Researcher: The target is a metallopeptidase family protein from a Christensenellaceae bacterium: MNIDCFVSTVENLCQKLPDKIFEGLNLGIGISEEIKLHPKTKKHKAPLYIFGEYRYGIHTGCGILLYYGSFINAYPGISEELLKKKIEETLKHELMHHLETQAGERKLAIADAMRLKGYCDT

The starting binder is a nanobody: QVQLQESGGGLVQAGGSLRLSCAASGTNLRLHPTGWYRQAPGKEREFVATIGLLNRTNYADSVKGRFTISRDNAKNTVYLQMNSLKPEDTAVYYCAVNLDLGEEPDYWGQGTQVTVSS

Structure prediction before any mutation:
């Protein structure tokens, strides 16, 4: 799967989801061409890949990063159909983190609403 | 290497409009959240707008309803349409791309001056 196909896959998956899920995701979804390895990956063991990250900050806002390089290197010989399922699983996992963060931030938003409003909407 | 070039700044009367452009090379803006930031003299740089995958957009409260961010993937260019301009919008406007979604964008343009006269 080349990167253009990867992007189209992510876009198609997002189009099937309710728009409300993306509320407050002000940084959106980014795609890195890099391979991301967990810091505990040992030199002589199979790589422990990171496929996605949910990122948030009081000053920066909320976003999701998907690691295209990790997907391509973690699954040699995988069918395109199965790779799309792996992409979907990762995307939904990161979106679940977003929904959990939004639920938790409602309590904080009452106390700090004016300072935080521009980065993460509830 | 990643290069960002802003254009379209200038002097405009309050209530007027401007359209800023940010042409990119060395990166594909389709892949990465891209945005506009501004800095008025003696003030900290502030977030204005971002655009991401599926053209999902976000705006600072101060510009919502007046500014529109958009992207042309074929031209690898991001735009900021600024309507109903106020003197408070006077600043240098920077285009920036955030490759890893860190606290700050990784690459910045040189900026374009926008001056709104009362």
């Amino acid at each position: 799967m080349n990167i253009d196909c990867f992007v189209s896959t992510v876009e198609n998956l997002c189009q099937k989801l309710p728009d409300k899920i993306f509320e407050g995701l002000n940084l959106g979804i980014g795609i890195s061409e890099e391979i991301k390895l967990h810091p505990k990956t040992k030199k002589h063991k199979a790589p422990l890949y990171i496929f996605g990250e949910y990122r948030y900050g009081i000053h920066t806002g909320c976003g999701i990063l998907l690691y295209y390089g990790s997907f391509i290197n973690a699954y040699p010989g995988i069918s395109e159909e199965l790779l799309k399922k792996k992409i979907e699983e990762t995307l939904k996992h990161e979106l679940m983190h977003h929904l959990e963060t939004q639920a938790g931030e409602r309590k904080l938003a009452i106390a700090d609403a004016m300072r935080l409003k521009g980065y993460c909407d509830t | 290497q990643v290069q960002l070039q802003e254009s379209g700044g200038g002097l405009v009367q309050a209530g007027g409009s401007l359209r800023l452009s940010c042409a990119a090379s060395g990166t594909n803006l389709r892949l990465h959240p891209t945005g506009w930031y501004r800095q008025a003299p003696g003030k900290e740089r502030e977030f204005v707008a971002t655009i991401g995958l599926l053209n999902r957009t976000n705006y600072a409260d101060s510009v919502k309803g007046r500014f529109t961010i958009s992207r042309d993937n074929a031209k690898n260019t991001v735009y900021l349409q600024m309507n109903s301009l106020k003197p408070e919008d006077t600043a240098v406007y920077y285009c920036a791309v955030n490759l890893d979604l860190g606290e700050e964008p990784d690459y910045w343009g040189q900026g374009t001056q926008v001056t709104v006269s009362s």

Where do they meet?

Modeller: Numbering runs sequentially along each chain, not by an antibody scheme. The binder's CDR1 and CDR2 cover a target helix carrying Val7 and Glu11, a loop around Asn26, and a strand carrying Ile29 and Ile31. CDR3 lies against target Arg55 and Leu65. All structures and effects on binding here are computed, not measured.

Researcher: Does binding survive p.Arg30Pro with p.Gly102Ala intact?

Modeller: No, it is predicted to weaken, so the starting design remains the reference, our best so far. Binder Arg30 rests on target Val7 and forms a salt bridge with Glu11, while binder Gly102 grazes target Thr60. The variant has no reliable pose. Proline cannot make that bridge, but either mutation could be responsible.

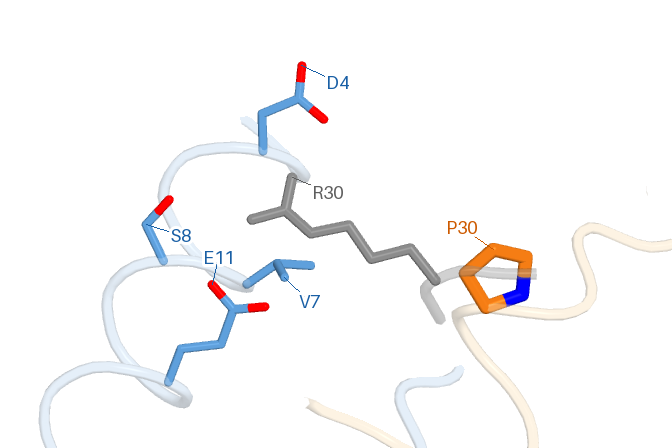
Position of p.Arg30Pro, with the old side chain gray, the new one orange, and target Asp4, Val7, Ser8 and Glu11 blue. Dashes in these pictures mark polar contacts in a single prediction; the description keeps to bonds found in a majority of the models.

Researcher: Could p.Asn58Pro cost the binder some grip?

Modeller: No, the predicted grip tightens, and this becomes the reference. In CDR2, proline gives up asparagine's hydrogen bond to the target Asn26 backbone but still leans on that residue. Binder Leu54 trades target Glu11 for Phe22 and Ile29, while binder Pro33 loses target Leu27. Proline's rigidity may settle CDR2 into better hydrophobic packing.

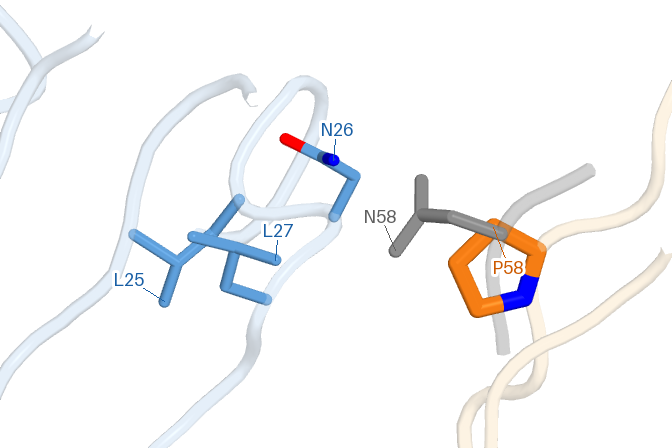
Mutation p.Asn58Pro beside target Leu25, Asn26 and Leu27.

Researcher: Pick the word for binding with p.Leu101Tyr: stronger or weaker?

Modeller: Weaker, by prediction. In CDR3, leucine fits against target Arg55, Gly63, Ile64 and Leu65. Tyrosine keeps these and adds hydrogen bonds to the target backbone at Leu27 and Gly30. Among other shifts, however, binder Leu31 loses its packing against target Ile31 and Glu33. Accommodating the ring may disturb the fit elsewhere.

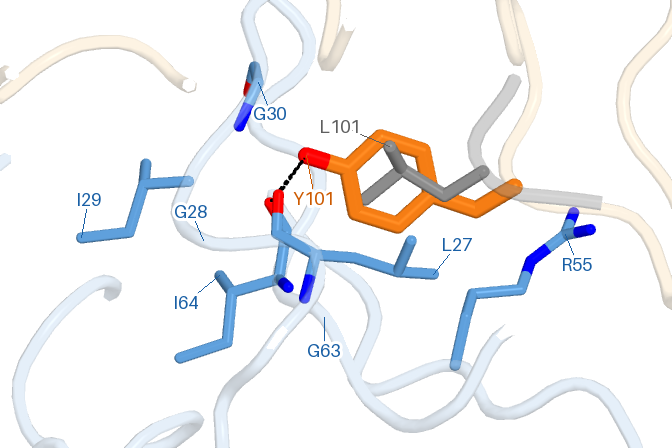
Mutation p.Leu101Tyr among target Leu27, Gly30, Arg55, Gly63 and Ile64.

Researcher: My colleague thinks p.Gly52Asn with p.Asp100Glu binds more poorly than the reference. Is that true?

Modeller: No, modelled binding is stronger, and both mutations carry forward. Binder Asn52 reaches target Gly28, where glycine has no stable contact. Binder residue 100 keeps its backbone hydrogen bond to target Arg55. The new contact points to Asn52, though this step cannot separate the two.

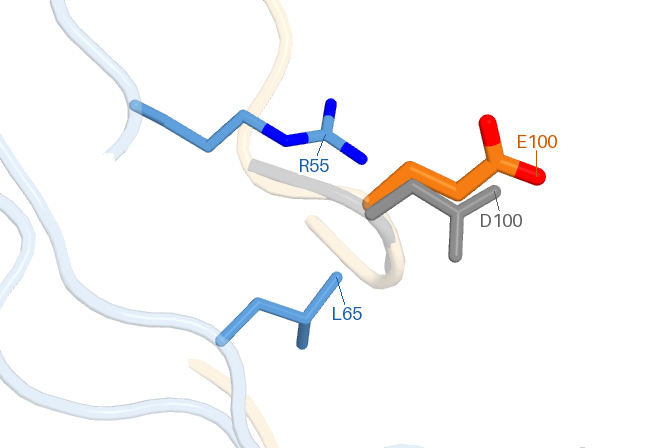
Mutation p.Asp100Glu with target Arg55 and Leu65.

Researcher: Does p.Leu53Lys undermine what the reference does well?

Modeller: Yes, predicted binding falls sharply. Binder Leu53 sits between the target helix and the strand residues Ile29 and Ile31. Lysine yields no dependable pose, but burying a charge in that largely hydrophobic spot is probably costly.

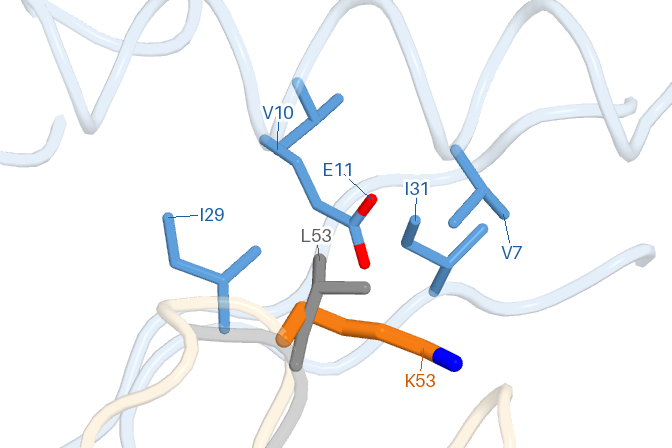
Mutation p.Leu53Lys among target Val7, Val10, Glu11, Ile29 and Ile31.

Researcher: Would p.Arg56Ile count as affinity maturation?

Modeller: Yes, computed affinity rises, making this the reference. Arginine forms a salt bridge with target Asp19 and lies against Phe22. Isoleucine only brushes target Phe22 and the Asn26 loop, and binder Leu31 loses target Ile3. The contacts do not explain the gain.

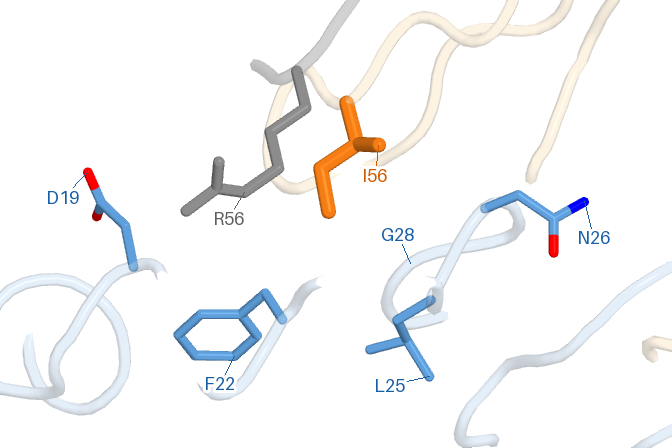
Mutation p.Arg56Ile near target Asp19, Phe22, Leu25, Asn26 and Gly28.

Researcher: Does binding come through p.Pro33Leu intact?

Modeller: Yes, and it is predicted to improve greatly, so Leu33 joins the reference. Both side chains touch target Leu27. With leucine, binder Leu31 regains target Ile3, binder His32 hydrogen-bonds to the target Ile31 backbone, and binder Leu53 reaches target Val7. Removing proline's backbone constraint may let CDR1 seat better.

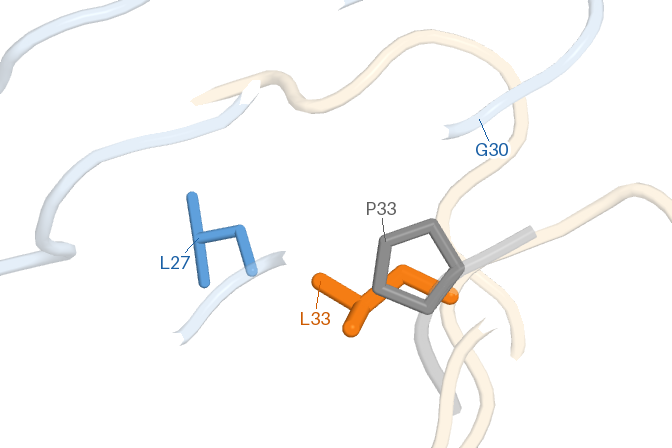
Mutation p.Pro33Leu beside target Leu27 and Gly30.

Researcher: Could p.Leu53Trp loosen the binder's grip?

Modeller: Yes, the modelled grip loosens severely. Leucine nestles among target Val7, Glu11, Ile29 and Ile31, whereas the tryptophan variant cannot be placed with confidence. Its double ring is plausibly too bulky.

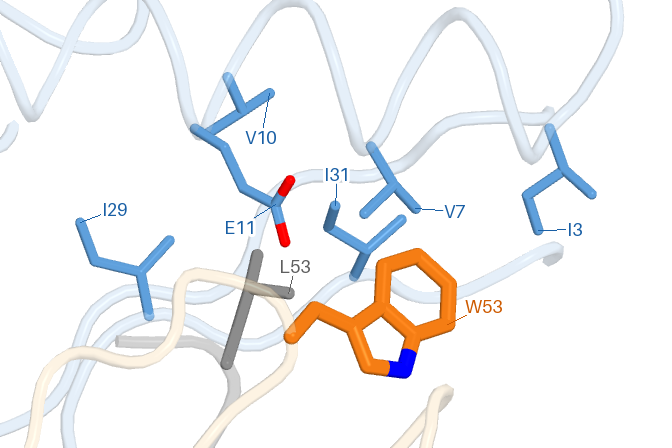
Mutation p.Leu53Trp among target Ile3, Val7, Val10, Glu11, Ile29 and Ile31.

Researcher: Stronger or weaker with p.Leu31Trp?

Modeller: Neither; predicted binding is about equal, and the reference stands. Tryptophan keeps leucine's contacts with target Ile3 and Glu33 and the backbone hydrogen bond with target Ile31. Its packing moves from target Ile31 to Val7, which binder Arg30 stops touching. The extra bulk seems merely to redistribute contacts.

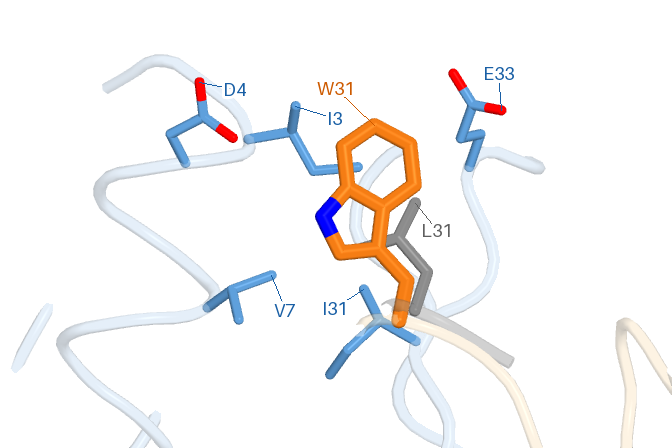
Mutation p.Leu31Trp with target Ile3, Asp4, Val7, Ile31 and Glu33.

Researcher: Is my colleague right to expect poorer binding from p.Pro58Asn with p.Glu100Leu?

Modeller: Yes, far poorer in the prediction. Binder Asn58 recovers its hydrogen bond to target Asn26. In the current reference, binder Glu100 touches and hydrogen-bonds to target Ser32; leucine loses this while keeping target Arg55 and Leu65. Binder Leu53 also loses target Val7. Undoing the helpful proline and removing a polar contact may both contribute.

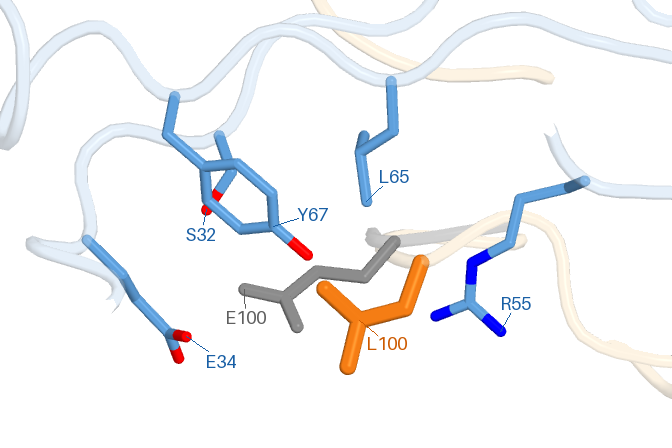
Mutation p.Glu100Leu near target Ser32, Glu34, Arg55, Leu65 and Tyr67.

Researcher: Does p.Ile56Asp undermine the reference?

Modeller: Yes, expected binding drops steeply. Isoleucine by now rests against target Asn26, while aspartate finds no lasting partner. Binder Asn52 loses its hydrogen bond to that residue, and binder Leu53 loses target Val7 and Glu11. Since isoleucine also beats arginine, this position may prefer an uncharged, hydrophobic side chain.

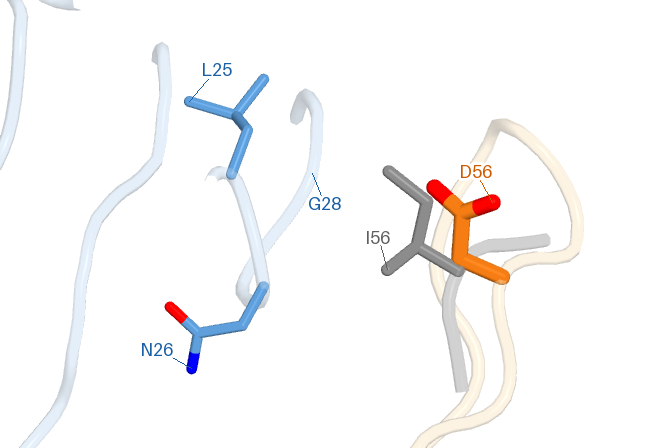
Mutation p.Ile56Asp beside target Leu25, Asn26 and Gly28.

Researcher: Would p.Arg30Lys be an affinity-maturing mutation?

Modeller: No, computed affinity stays flat, and arginine is retained. Lysine preserves both the packing against target Val7 and the salt bridge with Glu11, although binder Leu53 slips off Val7. Either positive side chain appears to serve.

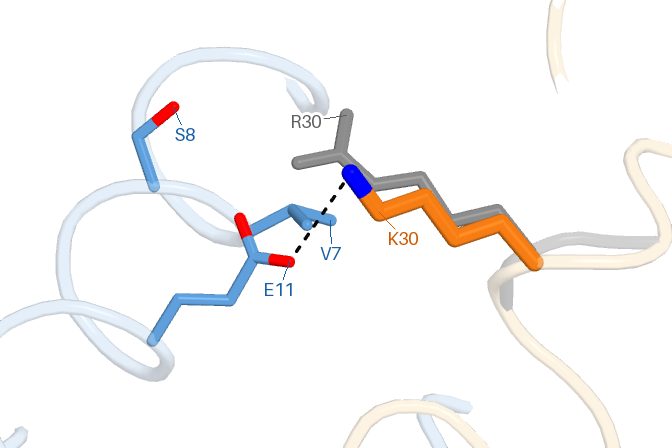
Mutation p.Arg30Lys with target Val7, Ser8 and Glu11.

Researcher: Does binding survive p.Leu53Tyr?

Modeller: No, it is predicted to weaken greatly. No trustworthy pose emerges to compare with leucine's fit between the target helix and strand. As with tryptophan, a broad, rigid ring may not suit the space.

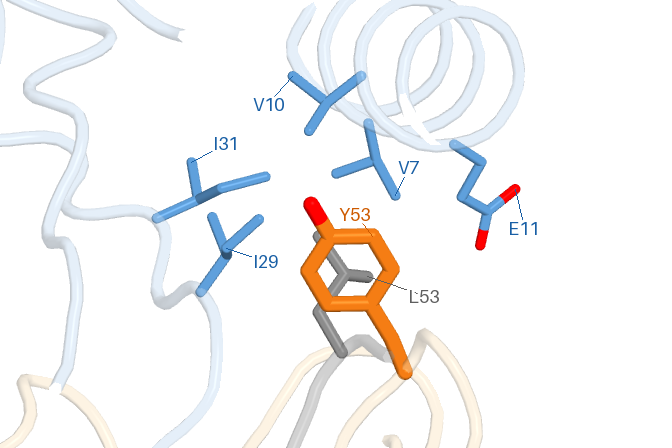
Mutation p.Leu53Tyr among target Val7, Val10, Glu11, Ile29 and Ile31.

Researcher: Could p.Gly102Asp cost some grip?

Modeller: No, the modelled grip stays about as before, and the reference is unchanged. Glycine only skims target Arg55, while aspartate forms a salt bridge with it. The cost of stripping water from both charges may cancel the benefit.

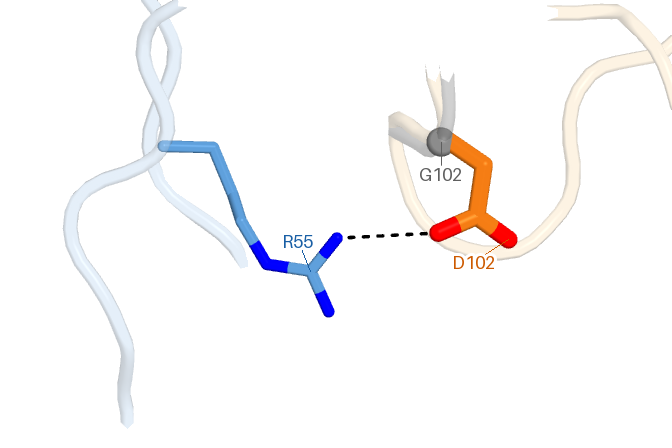
Mutation p.Gly102Asp beside target Arg55.

Researcher: Which word fits p.Asn52Gly, stronger or weaker?

Modeller: Weaker, by a large predicted margin. In the reference, binder Asn52 hydrogen-bonds to the target backbone at Asn26 and Leu27 and lies against Leu27 and Gly28. Glycine loses all of this, and binder His32 loses its bond to target Ile31. This step isolates Asn52, whose amide seems to anchor the target loop.

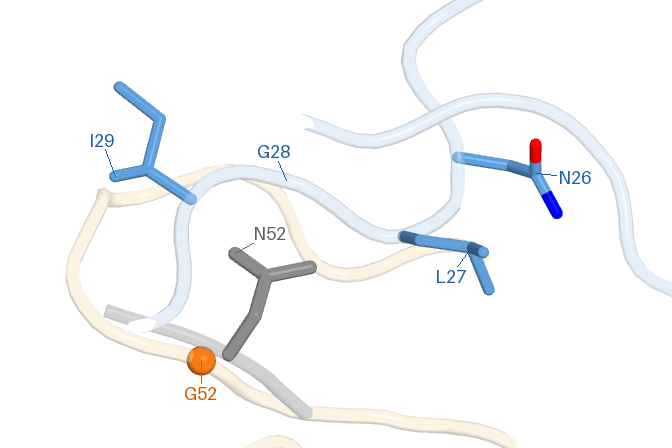
Mutation p.Asn52Gly along target Asn26, Leu27, Gly28 and Ile29.

Researcher: My colleague suspects p.Leu53Phe with p.Gly102Ser binds more poorly. What is your view?

Modeller: The prediction agrees: much more poorly. Phenylalanine keeps leucine's target partners and adds Val10, while serine, like glycine, hardly meets target Arg55. The contacts do not explain the drop. The other results at binder position 53 cast suspicion on the ring, but neither mutation is isolated.

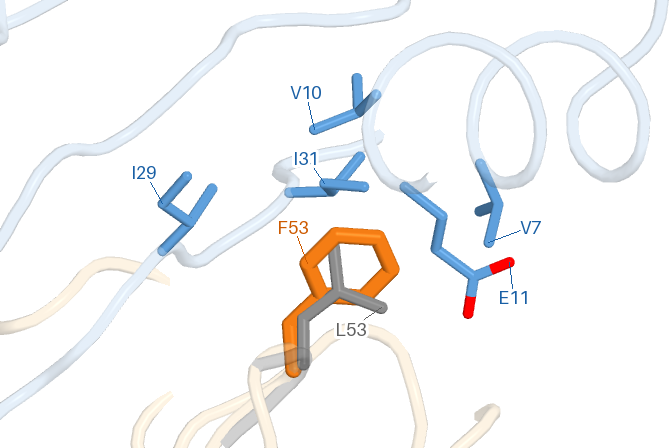
Mutation p.Leu53Phe among target Val7, Val10, Glu11, Ile29 and Ile31.

Researcher: Which design is best overall?

Modeller: The one carrying p.Pro33Leu, p.Gly52Asn, p.Arg56Ile, p.Asn58Pro and p.Asp100Glu. It has a confidently modelled interface and is predicted to bind far better than the start: QVQLQESGGGLVQAGGSLRLSCAASGTNLRLHLTGWYRQAPGKEREFVATINLLNITPYADSVKGRFTISRDNAKNTVYLQMNSLKPEDTAVYYCAVNLELGEEPDYWGQGTQVTVSS

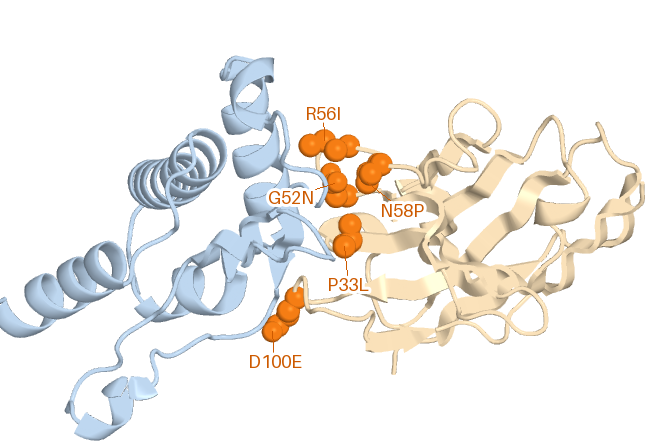
The final complex, with the target pale blue, the binder pale orange and the side chains that differ from the start as orange spheres.

Researcher: What does this target want from a binder?

Modeller: In CDR2, the predictions favor Asn52 bonding to the target loop's backbone, Leu53 fitting between helix and strand, hydrophobic Ile56, and Pro58. In CDR1, they favor leucine over proline at 33, with a positive charge at 30 facing target Glu11 and leucine or tryptophan at 31 pairing its backbone with the target strand. In CDR3, they favor Leu101 over tyrosine and, less certainly, Glu100 reaching target Ser32.

They argue against lysine or aromatic rings at binder position 53, glycine at 52, and charge at 56, especially aspartate. Extra hydrogen bonds or salt bridges do not by themselves promise better predicted binding, so judge each by how the whole interface fits.